# Minibinder substitutions against a Caldisphaera radical SAM protein

The target is a radical SAM protein from Caldisphaera.

Target sequence: MSENKIQLKLPVSTIGISTAEDLSLYHYLSGGTLLRLVIPSKMKSLECHDYDICQIYNPNLYALKELNLTEIEKIVKTWNINGIIFEGYGVEDIISNEFISKIKDVLNIPIGVRIYQPFDLYKADFIIYDHFIEYNDNLNVIKFLKNYKTSYPWIELQLYYREPLIEKFFPLAGITGEKGIPMHIYLLDHKGGGPVKTLYNEIRELNIYTYIHANLYGEYITYCSNCNKPVAYREEGVLLALELNNNRCWNCNTELPFKKIISKKSDQKLIKMSRGDTIWYDPRAVQIH

Starting binder sequence: LVKHLKVKISGPGEEPIVVNLTEEAELLDEDVYERPSGTYIIAMLFFYINPDGEEEIINLAVILKLDGELEPLSLSIIHNGRKKHRDVEVV

Every structure and binding verdict here is predicted from a modelled interface, not measured.

## The binder's C-terminal strands

If the L73D mutant were made, would it lose grip on the target? Yes, its grip is predicted to loosen. On binder strand 6, L73 rests against the target's L240. Aspartate gives up that hydrophobic contact and pairs with the target's K269, with the binder in a different pose. The salt bridge apparently does not repay the loss, and the starting design remains the running best.

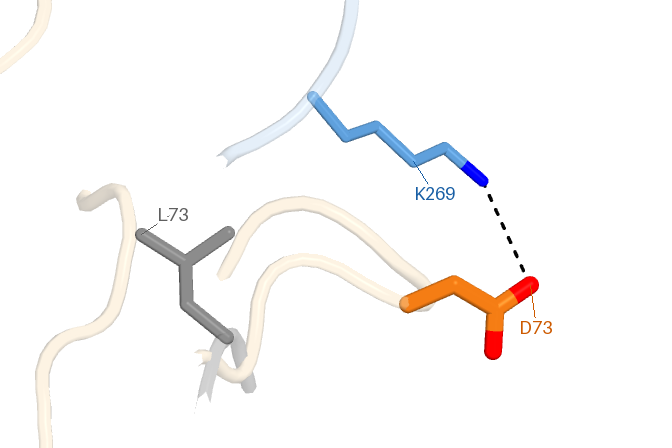
L73D near target K269, with the old binder laid onto the new pose, the old side chain gray, the new one orange and the target residue blue. Dashes in these pictures mark polar contacts in a single prediction; the text goes by what most predictions agree on, which may be fewer bonds.

Is the K83H mutant the better binder here? No, it is predicted to be comparable. On strand 7, K83 lies against the target's N215, whereas histidine leans on the target's E236. Binder G81 also loses its backbone hydrogen bond to N215. The exchanges seem to balance, and lysine stays.

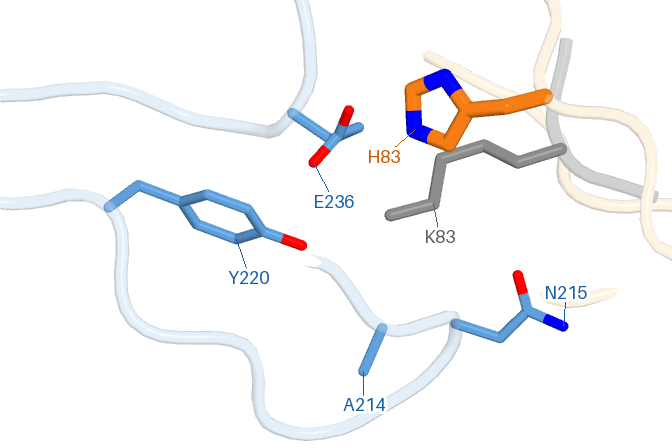
K83H with target A214, N215, Y220 and E236.

Does I63L make the binder–target association less stable? No, the modelled association becomes more stable. Neither side chain at this strand 5 position keeps a steady contact with the target, but binder I41 now reaches the target's L240. The benefit may be indirect, with leucine's different branching helping nearby side chains settle. I63L joins the running best.

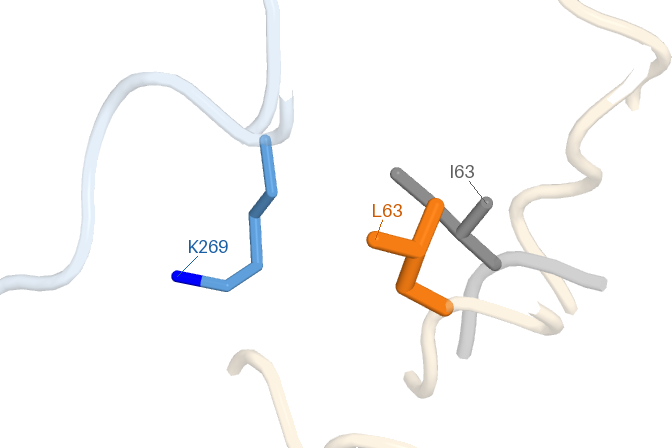
I63L with target K269.

Should the H85N mutant be considered a downgrade from the running best? No, it is predicted to be essentially a lateral move. On strand 7, H85 hydrogen-bonds to the target's E236 backbone and D277 while nestling against V238 and G276. Asparagine keeps the D277 bonds and finds the backbone of target R275, while binder R35, L63 and L73 pick up target L270. A smaller polar group seems to serve equally well, but it is not carried forward.

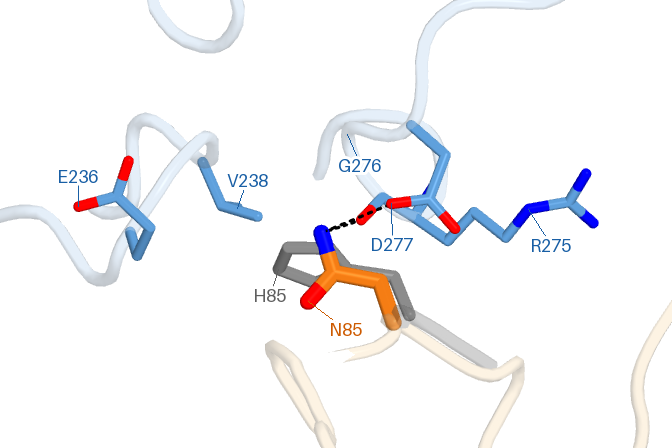
H85N with target E236, V238, R275, G276 and D277.

## Binder strands 3, 6 and 7

Could R35D cost the binder some of its grip? Yes, the predicted grip loosens greatly. On strand 3, R35 forms a salt bridge with the target's E243. Aspartate puts a negative charge beside that glutamate, and binder I41 loses touch with target L240. Turning attraction into repulsion probably explains the size of the loss, and arginine stays.

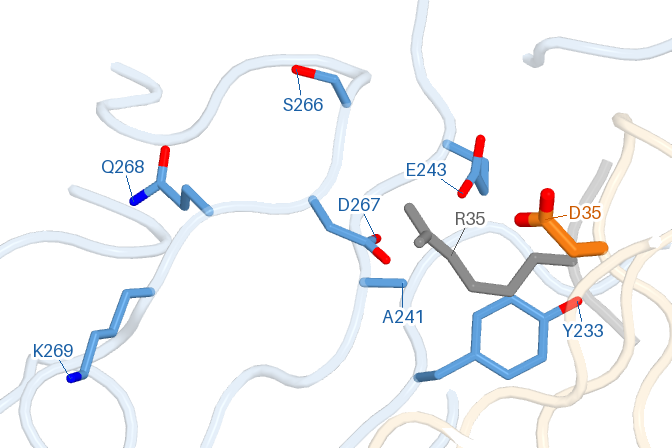
R35D with target residues including Y233, A241, E243 and K269.

Does I78F strengthen or weaken the complex? It does neither in the model. Isoleucine and phenylalanine at this strand 6 position both lie against the target's N215, although the mutant loses the backbone hydrogen bond from binder G81 to that residue. The larger ring finds no additional partner on this loop and is not adopted.

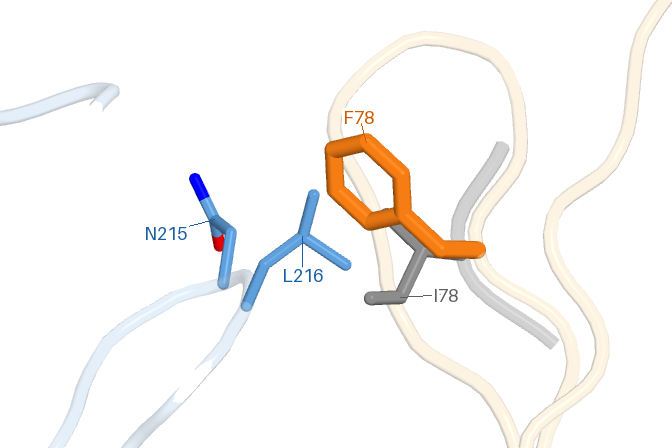
I78F with target N215 and L216.

Would a Y33M mutant lose grip on the target? No, its expected grip stays about the same. On strand 3, Y33 sits against the target's I221 and Y233, while methionine keeps only Y233. A flexible hydrophobic side chain appears to be an adequate stand-in for the ring. The running best keeps tyrosine.

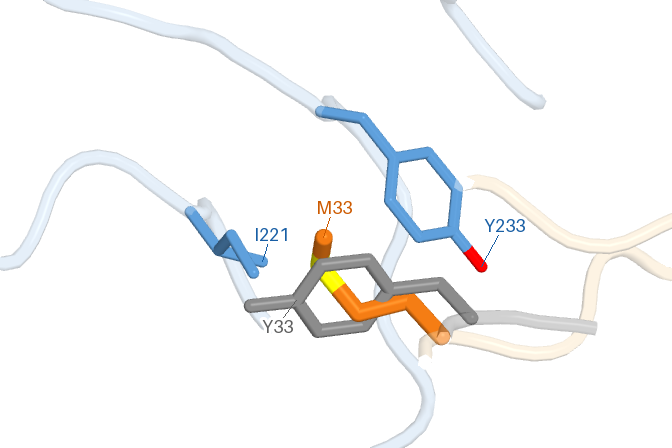
Y33M with target I221 and Y233.

Is K83R predicted to give the better binder? Yes, it is predicted to bind better. In the running best, K83 on strand 7 rests on the target's E236. Arginine preserves that contact and adds a hydrogen bond to the target's N215 backbone. Its long reach and multiple hydrogen-bond donors may let it span both loops, which neither lysine nor histidine does. K83R is carried forward with I63L.

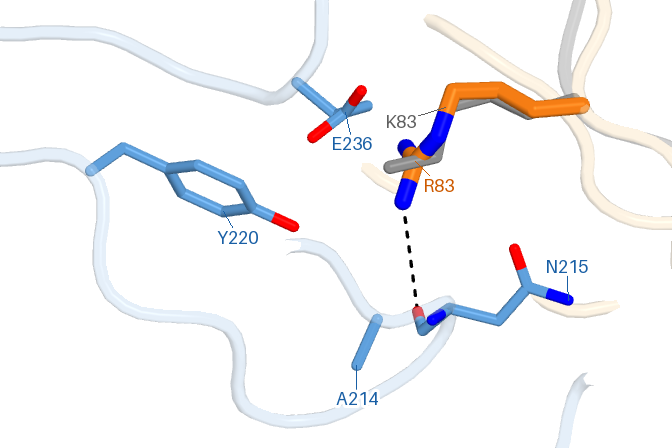
K83R with target A214, N215, Y220 and E236.

## Binder strands 4 and 7

Does L45S destabilize the association? No, predicted stability is about the same. On strand 4, L45 contacts the target's Y217, whereas the small, polar serine only grazes L216. Binder P12, L28 and R83 gain contacts as N59, A61 and G81 lose theirs. These scattered shifts may cancel out, and leucine is retained.

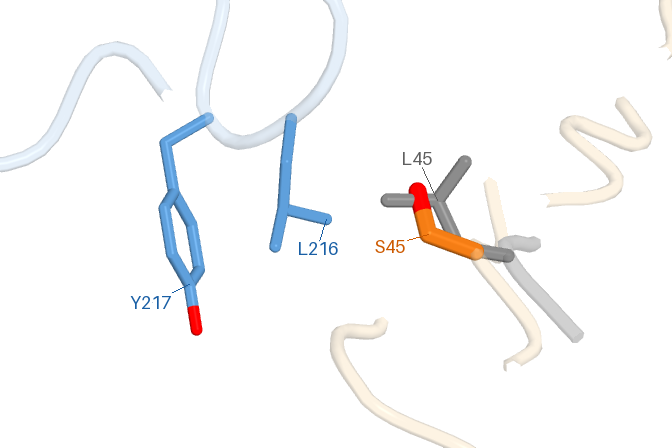
L45S with target L216 and Y217.

Is the R82Y mutant a step down from the running best? No, the prediction amounts to a sideways step. On strand 7, R82 touches the target's Y51 and forms a salt bridge with D52, while tyrosine holds no lasting contact. The contacts do not explain why this costs so little, but evidently not every salt bridge carries equal weight. Arginine stays.

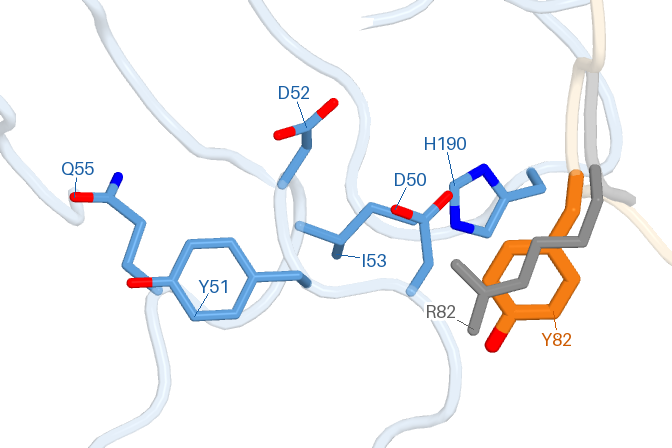
R82Y with target residues including Y51, D52 and Q55.

Could I41V cost the binder some grip? Yes, the computed grip loosens. From strand 4, I41 fits against the target's Y233 and L240. Valine, shorter by one carbon, loses Y233 and only brushes L240. This hydrophobic patch seems to need the extra reach, so the running best keeps isoleucine.

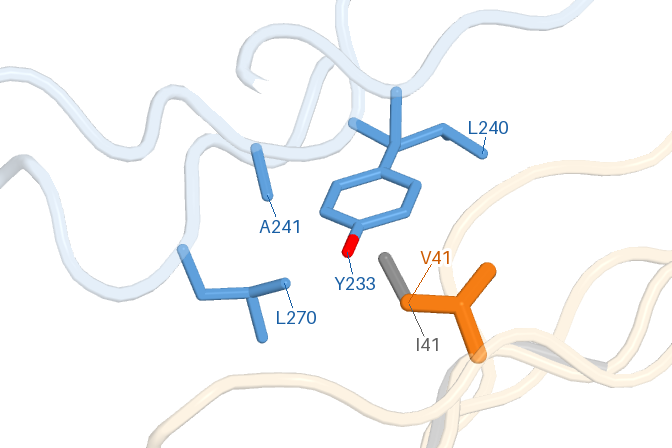
I41V with target Y233, L240, A241 and L270.

## Around the target's L216 and E235

Does D29R strengthen or weaken the complex? It is predicted to strengthen it. On strand 3, D29 lies against the target's Y217. Arginine instead forms a salt bridge with target E219 and hydrogen-bonds to the backbone at L216 and G218. These gains appear to outweigh both the nearby positive charge of target K197 and the lost contact between binder A61 and target L240. D29R joins I63L+K83R in the running best.

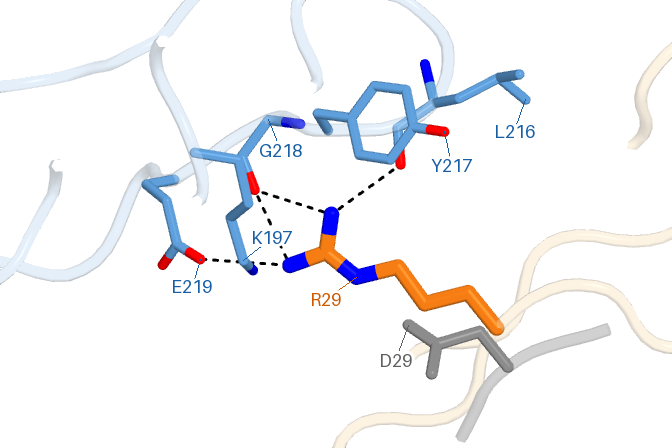
D29R with target K197, L216, Y217, G218 and E219.

If the A43Y mutant were made, would its grip slip? No, the modelled grip is about the same. On strand 4, A43 scarcely reaches the target's E235. Tyrosine extends to target I221, R234 and L240 and hydrogen-bonds to the R234 backbone. However, hydrogen bonds from binder R29, E34 and N59 to target G218, Y233 and E235, respectively, disappear. The bulky ring seems to displace as much as it adds, and alanine stays.

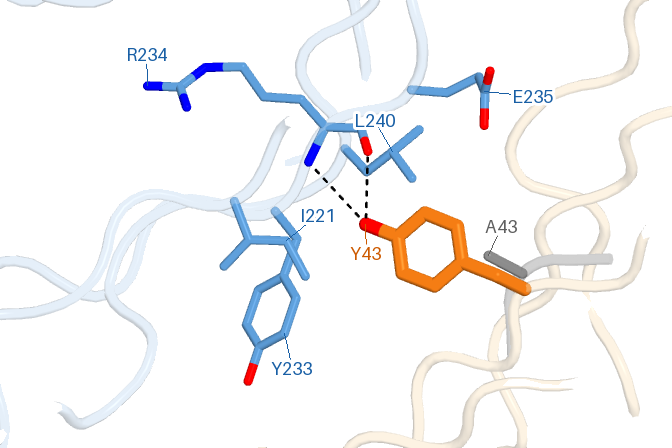
A43Y with target I221, Y233, R234, E235 and L240.

Is the L28I mutant the better binder? No, the two are predicted to be comparable. Either side chain at this strand 3 position only skims the target's L216, so moving the branch point probably changes little at the interface. The running best is unchanged.

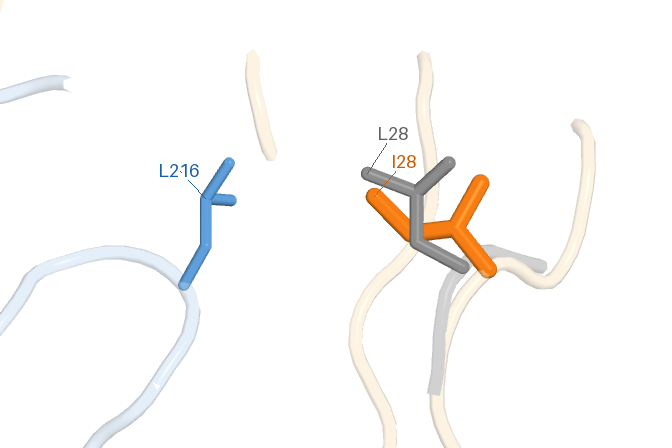
L28I with target L216.

Does N59E make the association less stable? Yes, it is predicted to become less stable. On strand 5, the neutral amide of N59 hydrogen-bonds to the target's E235. Glutamate replaces that donor with a negative charge facing another. Binder A61 gains contacts with target E235 and L240, but these apparently cannot offset the repulsion. Asparagine is retained.

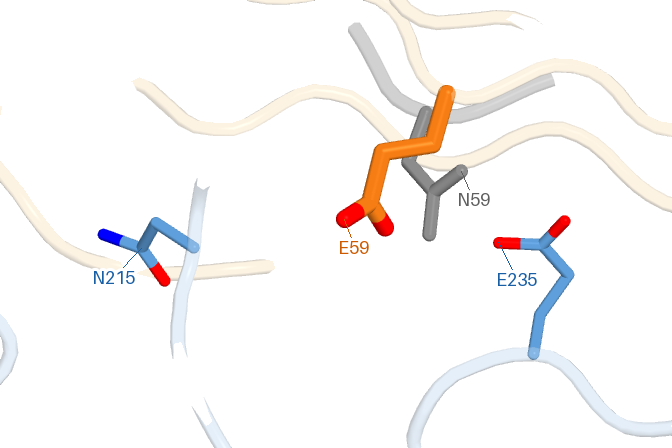
N59E with target N215 and E235.

Should R29A count as a downgrade from the running best? Yes, it is a predicted downgrade. Alanine on strand 3 loses the salt bridge to target E219 and the backbone hydrogen bonds to L216 and G218, and binder I57 parts from L216. Salt bridges appear from binder R82 to target D52 and from binder D87 to target R275, without making up the difference. This suggests that arginine contributes through its own contacts, beyond simply replacing an acid, and it stays.

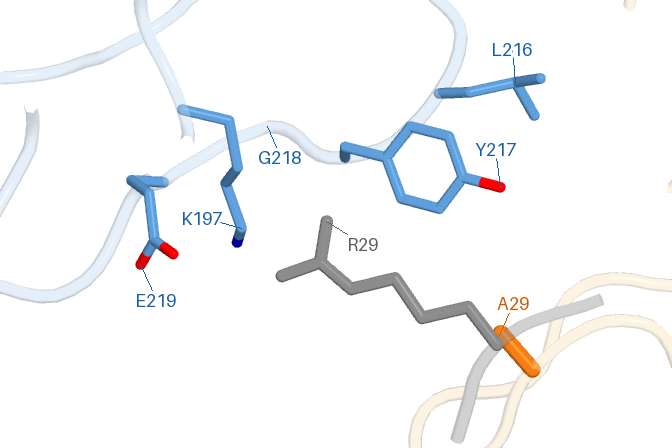
R29A with target K197, L216, Y217, G218 and E219.

## The whole interface

The best design overall is D29R+I63L+K83R, which is predicted to bind far better than the start and has a confidently modelled interface.

Its sequence: LVKHLKVKISGPGEEPIVVNLTEEAELLREDVYERPSGTYIIAMLFFYINPDGEEEIINLAVLLKLDGELEPLSLSIIHNGRRKHRDVEVV

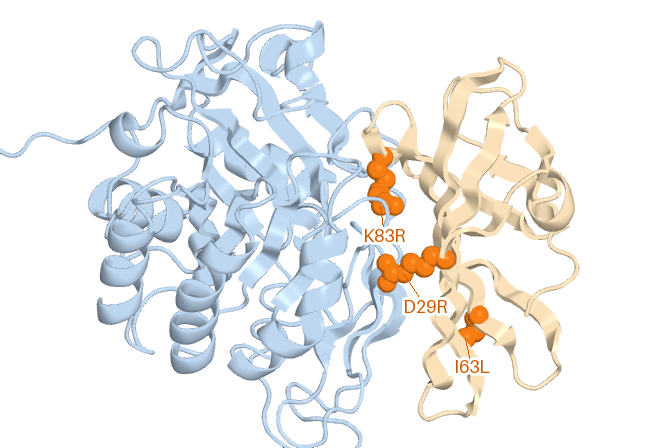
The final complex, with the target pale blue, the binder pale orange and the side chains of D29R+I63L+K83R as orange spheres.

Against this target, the predictions favor positive charges and hydrogen-bond donors opposite its glutamates. Binder R35 pairs with target E243, binder R29 holds target E219 and the adjoining loop backbone, and binder N59 offers a neutral amide to target E235. Arginine is also preferred at binder position 83, beside target E236, although its hydrogen bond to N215 is absent from the final model.

They also favor hydrophobic cover for the target's Y233 and L240, with isoleucine at binder position 41 and leucine at 73. Leucine at binder position 63 seems to help indirectly. Binder positions 28, 33, 43, 45, 78, 82 and 85 tolerate the one substitution tried at each, and extra bulk at 43 or 78 brings no predicted gain.

The changes to avoid, by these predictions, are an acid at binder position 59 or 73, a shorter side chain at 41, the removal of arginine at 29 and, above all, a reversal of charge at 35.